The surface this nanobody covers on its target, a DUF4440 domain-containing protein from Actinomycetes, is built largely from loops, together with a stretch of helix and parts of several strands. It mixes proline, aromatic and aliphatic side chains with a few charged ones.

Target sequence: MTEQIYALWQRMEQGWALGDGAAFASVFAEDVDFVTVRGEELFGRRAVAAGHSQLFAGPYRDTKLTAEISLIRPLNSEISVVHVTSSIAPAGISTHAQAVVVRREGGWEIAAFHNMIPKGKS

Starting nanobody: EVQLVESGGGLVQAGGSLRLSCAASGRTDSIALIGWFRQAPGKERTFVARIFLSVDSTYYADSVKGRFTISRDNAKNTVYLQMNSLKPEDTAIYYCAAFPAGLASPPSGYWGQGTQVTVSS

Folding the sequences together gives this model.
């Protein structure tokens, strides 16, 4: 369970490194609730993929995402809450997210993902 | 709440130069990069260049590489686009945009109102 949850963020990192919005978004549920650091709501894996494909086409080209999980809290055997800090090199900025991960027939996926920028950690 | 104001546009003959400025104000502490985009008449907005504010890392679209240079001043509130060897196909409204760190939606960036650049043959 825990190793499979870590693997979701490893895949996210790999999709980011490739600049591939579909690969990046593959860890999310088809109907994911995704909230950006600005509080904007994206509904669905396809919206997440399209949004990140646009970032990878120019603004975030030649960058690396590194994710560090600080909490995995099981709510039951099929649902966990995850806290993660993500850093983007060379930008030098970190974000924090609370995620809900769920076990589906095809494995674990991220069903909800809420980003923020922590105060005091510029 | 970040406000961006572009300036420096105008009319120039092919082969000429212009320097655009993007002045940023407001809550800029969450902004990871400032980029330049352009929109030619009847076309979609396209990426031109970006600079990461913490480390001055730059990246350019292939169509402008070698001709345009993005930079910022040491006060860190103004980003510039030096445009050399201008061509008629560079004619567009030029926008600066600021993007936060992390997993942001591209439409969620902060955008200026744009400055017109017209390159005559």
């Amino acid at each position: 369970m825990t190793e499979q949850i870590y693997a979701l963020w490893q895949r996210m990192e790999q999709g980011w490194a490739l600049g591939d919005g579909a690969a990046f978004a593959s860890v999310f549920a088809e109907d994911v609730d995704f909230v950006t650091v600005r509080g904007e709501e994206l509904f669905g894996r396809r919206a997440v993929a399209a949004g990140h494909s646009q970032l990878f086409a120019g603004p975030y080209r030649d960058t690396k995402l590194t994710a560090e999980i600080s909490l995995i809290r099981p709510l039951n055997s099929e649902i966990s809450v995850v806290h993660v800090t993500s850093s983007i090199a060379p930008a030098g900025i970190s974000t924090h997210a609370q995620a809900v991960v769920v076990r589906r027939e095809g494995g674990w996926e991220i069903a909800a993902f809420h980003n923020m920028i922590p105060k005091g950690k510029s | 709440e970040v406000q961006l104001v572009e300036s420096g546009g105008g009319l120039v003959q092919a082969g000429g130069s212009l320097r655009l400025s993007c002045a940023a104000s407001g809550r800029t502490d969450s902004i990871a990069l400032i980029g330049w985009f352009r929109q030619a008449p009847g076309k979609e907005r396209t990426f031109v260049a970006r600079i990461f504010l913490s480390v001055d890392s730059t990246y350019y679209a292939d169509s402008v590489k070698g001709r345009f240079t993005i930079s910022r001043d040491n006060a860190k509130n103004t980003v510039y686009l030096q445009m050399n060897s201008l061509k008629p196909e560079d004619t567009a409204i030029y926008y600066c945009a600021a993007f936060p760190a992390g997993l942001a939606s591209p439409p969620s960036g902060y955008w200026g109102q744009g400055t017109q650049v017209t390159v005559s043959s």

Numbering is sequential along each chain, with no antibody scheme applied. Initially, the binder's three CDR loops and its framework gather around target Pro59 and Tyr60. CDR2 also reaches target Pro90 and Ala91, while CDR3 extends to the helix and to target Arg38 and Glu40. Every structure and outcome here is computed rather than measured.

## Candidate 1: Phe52

All told, the p.Phe52Ile variant is predicted to bind more strongly. The CDR2 phenylalanine rests against target Tyr60, Thr63 and Ala91, whereas isoleucine sits against Pro90 and Ala91. Binder Ser54 gains a hydrogen bond to the target Pro90 backbone, and the binder Gly109 backbone gains one to target Arg38. The smaller, branched side chain may let CDR2 settle more comfortably. This candidate becomes the parent sequence.

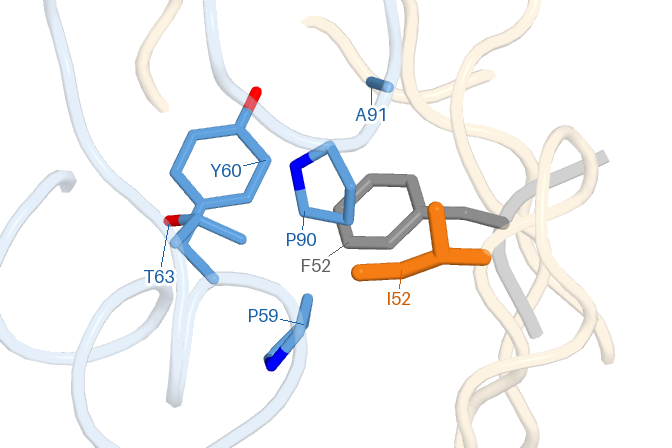
The p.Phe52Ile site, with the old side chain gray, the new one orange, and target residues including Tyr60, Pro90 and Ala91 blue. Throughout, dashed lines are the polar contacts of just the one model drawn; the text goes by what most predictions agree on, which may be fewer bonds.

## Candidate 2: Arg50

The predicted effect of p.Arg50Val on binding is strongly unfavorable. This CDR2 arginine lies against target Pro59 and hydrogen-bonds to the backbone there and at Arg61. The variant cannot be placed confidently, plausibly because valine has neither the reach nor the side-chain donors for those bonds.

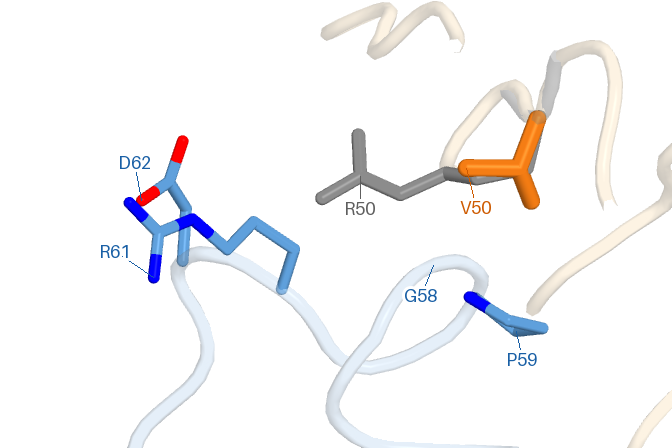
The p.Arg50Val variant laid onto the parent's pose, beside target Pro59 and Arg61.

## Candidate 3: Ser105

For modelled binding, p.Ser105Met is harmful. The CDR3 serine only grazes target Val37, His52 and Leu55. Methionine meets target Leu42 and Gly51, and binder Phe99 and Leu103 also gain contacts, so the contacts leave the decline unexplained.

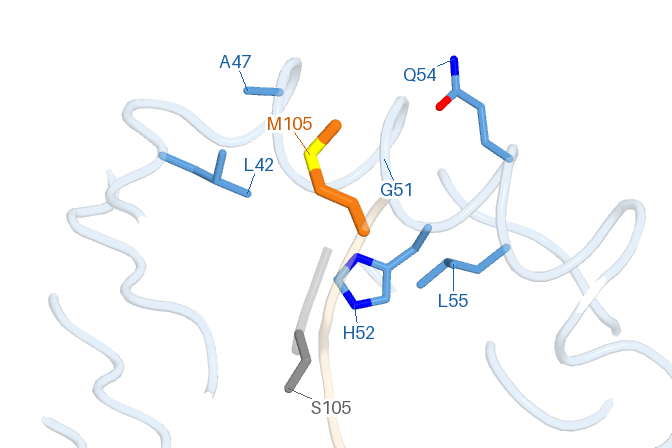
The p.Ser105Met site near target Leu42 and Gly51, with the parent laid onto the new pose.

## Candidate 4: Gly109

Here is what p.Gly109Trp does to this binder: it sharply lowers predicted affinity. The CDR3 glycine hydrogen-bonds through its backbone to target Arg38. A bulky indole may crowd that arrangement, although there is no reliable model of the variant complex to confirm it.

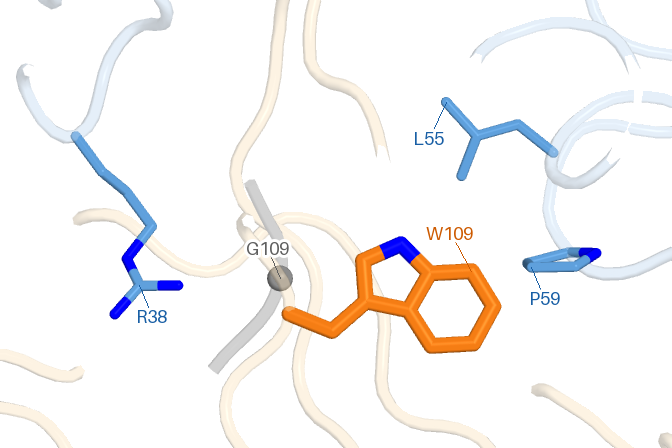
The p.Gly109Trp site with target Arg38, Leu55 and Pro59.

## Candidate 5: Ala104

Introduce p.Ala104Phe and you get a decline in predicted binding. The CDR3 alanine touches target Phe34. Phenylalanine instead leans on target Leu55 and Tyr60, and its backbone hydrogen-bonds to target His52. Binder Leu103 gains contacts too, but accommodating the ring may cost the loop more than these repay.

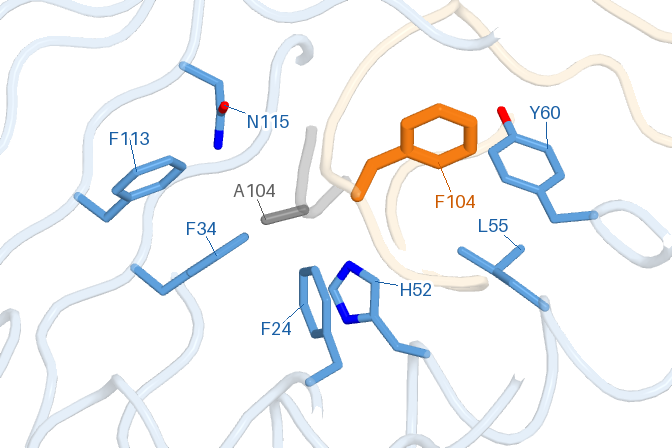
The p.Ala104Phe site among target Phe34, His52, Leu55 and Tyr60.

## Candidate 6: Tyr59

For p.Tyr59Glu, the prediction is greatly weakened binding relative to the parent sequence. The CDR2 tyrosine lies along target Gly58 and Arg61. Glutamate could in principle pair with that arginine, yet no dependable binding arrangement emerges, suggesting that the ring's broad surface matters more than an opposite charge.

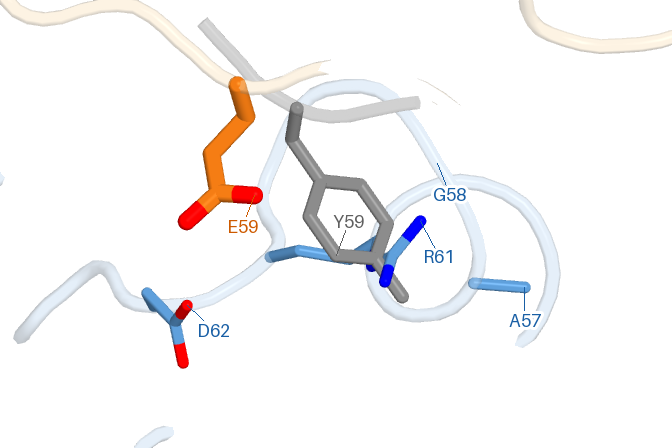
The p.Tyr59Glu site beside target Gly58, Arg61 and Asp62.

## Candidate 7: Leu33

Overall, the p.Leu33His variant is expected to bind far more weakly. The CDR1 leucine nestles against the rings of target Pro59 and Tyr60. Histidine is flatter and more polar, which probably suits this nonpolar patch poorly, though the variant's placement is uncertain.

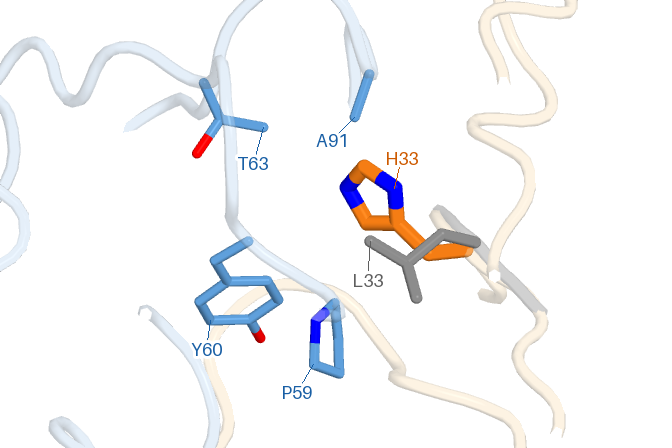
The p.Leu33His variant laid onto the parent's pose, near target Pro59 and Tyr60.

## Candidate 8: Ser105

The computed effect of p.Ser105Asp on binding is unfavorable. Aspartate contacts target Thr36 and Leu42, whereas serine hardly engages the target. Since both a nonpolar and a charged replacement fare worse, serine's small size may be what suits this spot.

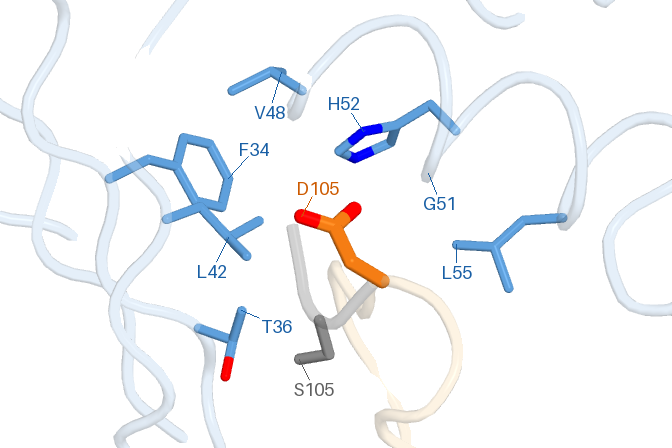
The p.Ser105Asp site near target Thr36 and Leu42, with the parent laid onto the new pose.

## Candidate 9: Ala104

For binding to the target, p.Ala104Leu is predicted to be harmful. Alanine's methyl group fits against target Phe34, while the leucine variant has no trustworthy pose. Together with the phenylalanine result, this suggests limited room.

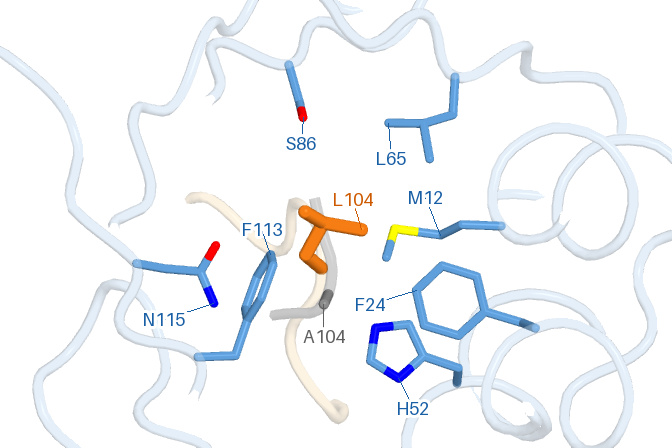
The p.Ala104Leu site with target Phe24, His52 and Phe113.

## Candidate 10: Leu33

What p.Leu33Asp does is lower expected affinity steeply. The complex cannot be modelled with confidence, but replacing the leucine beside target Pro59 and Tyr60 would probably bury a charge. Like histidine, aspartate points to a need for nonpolar contact here.

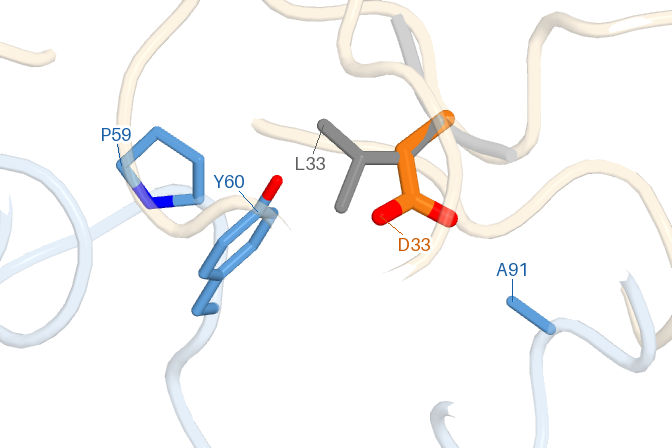
The p.Leu33Asp variant laid onto the parent's pose, near target Pro59 and Tyr60.

## Candidate 11: Gly102

Introduce p.Gly102Lys and the result is a large drop in predicted binding. This CDR3 glycine brushes target Trp16, Tyr60, Ile88 and Thr95. The variant's position is unresolved, but a long, charged side chain seems ill suited to such largely hydrophobic surroundings.

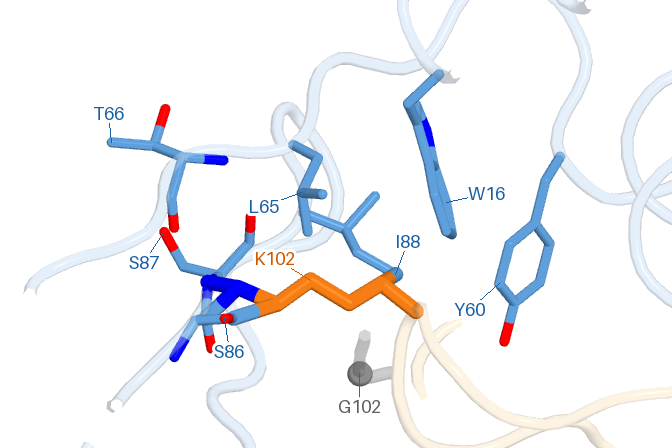
The p.Gly102Lys site among target Trp16, Tyr60 and Ile88.

## Candidate 12: Gly102

With p.Gly102Ala, modelled binding is weakened relative to the parent sequence. The added methyl turns a glancing approach to target Thr95 into a firm contact, but binder Ala104 loses touch with target Phe34. Even a minimal side chain appears to disturb the loop's fit.

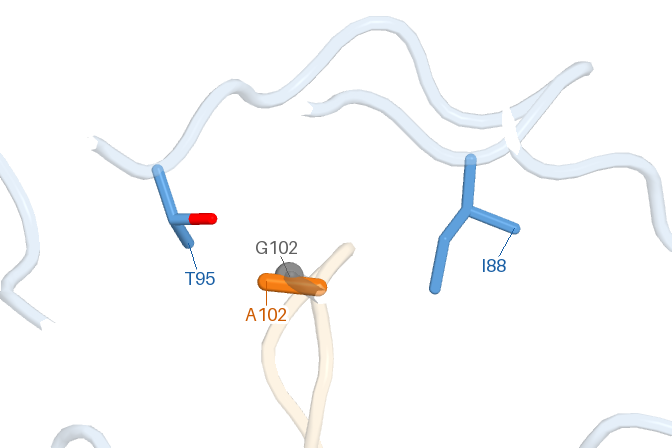
The p.Gly102Ala site with target Ile88 and Thr95.

## Candidate 13: Gly109

All told, the p.Gly109Ala variant is predicted to bind far more strongly. Alanine keeps glycine's backbone hydrogen bond to target Arg38, and the gains come elsewhere. The binder Gly102 backbone now hydrogen-bonds to target Tyr60 and the target Val37 backbone, while binder Leu103 meets target Arg38. A methyl may steady CDR3 without tryptophan's bulk. This candidate becomes the parent sequence.

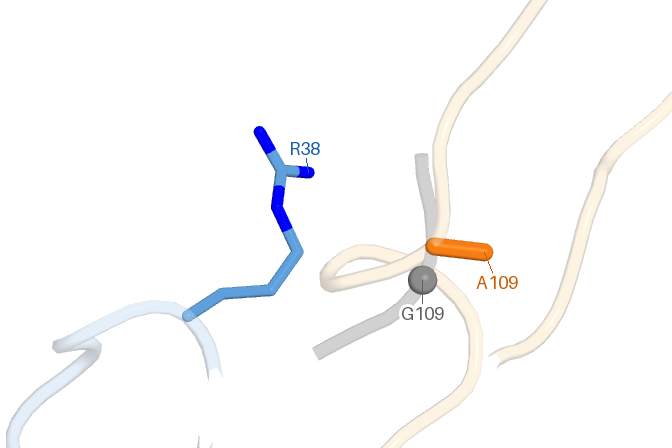
The p.Gly109Ala site beside target Arg38.

## Candidate 14: Ala101

The predicted effect of p.Ala101Pro on binding is favorable. Proline retains alanine's contacts with target Ile88 and Ile93 and adds Thr95 and Ile117. Its ring plausibly fills this nonpolar patch while stiffening CDR3. Binder Arg27 also no longer sits close to the like charge of target Lys119, although binder Pro100 and Ala104 lose contact with target Val37 and Phe34, respectively. The mutation joins the parent sequence.

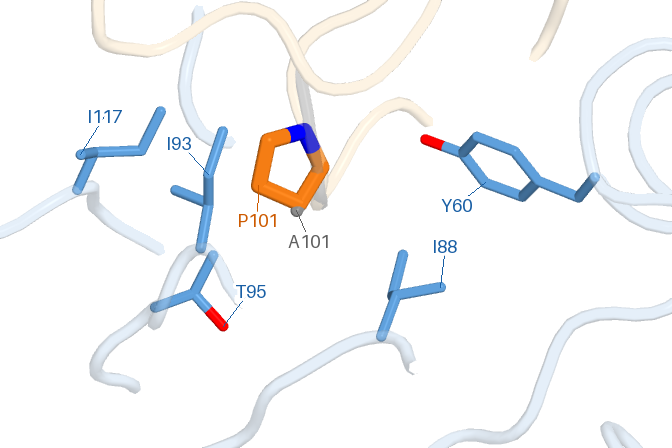
The p.Ala101Pro site among target Ile88, Ile93, Thr95 and Ile117.

## Candidate 15: Ser108

For modelled binding, p.Ser108Ile is very harmful. Isoleucine keeps this CDR3 position's backbone bond to target Arg38 and touches target Thr36 and Glu40, but loses serine's hydrogen bond to Glu40. The backbone bond between binder Gly102 and target Val37 also disappears. New nonpolar contacts apparently cannot make up for these losses.

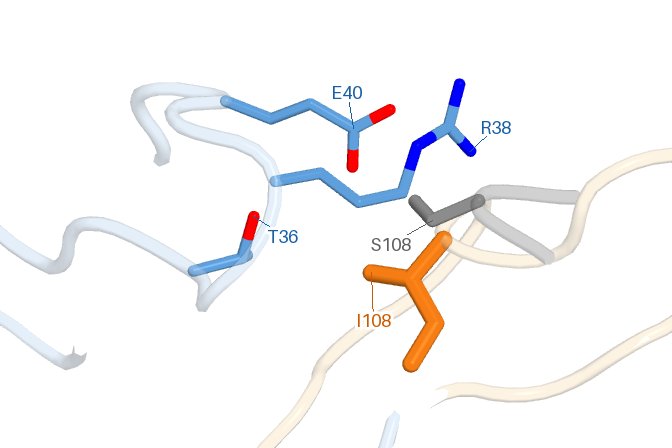
The p.Ser108Ile site with target Thr36, Arg38 and Glu40.

## Candidate 16: Pro100

Here is what p.Pro100Lys does: it lowers predicted affinity. Lysine preserves the backbone hydrogen bond to target Tyr60 and reaches target Ile117, but binder Leu103 loses its own backbone bond to that tyrosine. Proline's contribution may lie in shaping CDR3.

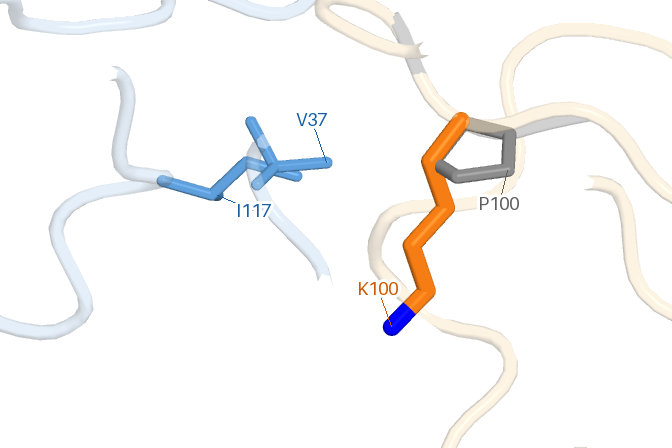
The p.Pro100Lys site with target Val37 and Ile117.

## What this surface asks of a binder

The best design is candidate 14, which carries p.Phe52Ile, p.Ala101Pro and p.Gly109Ala. Its interface is modelled with confidence, and its predicted binding is far better than the starting nanobody's.

Final sequence: EVQLVESGGGLVQAGGSLRLSCAASGRTDSIALIGWFRQAPGKERTFVARIILSVDSTYYADSVKGRFTISRDNAKNTVYLQMNSLKPEDTAIYYCAAFPPGLASPPSAYWGQGTQVTVSS

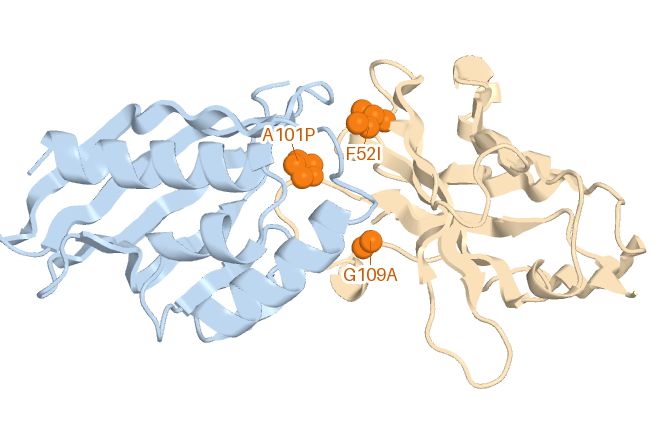
The whole final complex, with the target pale blue, the binder pale orange and the mutated side chains as orange spheres.

Around target Gly58 to Arg61, the predictions favor a binder with nonpolar Leu33, hydrogen-bonding Arg50 and aromatic Tyr59. Framework Phe37 and Phe47 also contact this loop but are untested. Compact nonpolar side chains suit the neighboring patches: binder Ile52 against target Pro90 and Ala91, and binder Pro101 against target Ile88, Ile93 and Ile117.

Elsewhere in CDR3, the predictions favor proline at 100, glycine at 102, small residues at 104 and 105, a serine hydroxyl at 108 for target Glu40, and alanine at 109 beside target Arg38. They argue against polar residues at binder position 33, bulk at the small CDR3 positions, and trading side-chain hydrogen bonds for hydrophobic surface, even where a substitution adds contacts.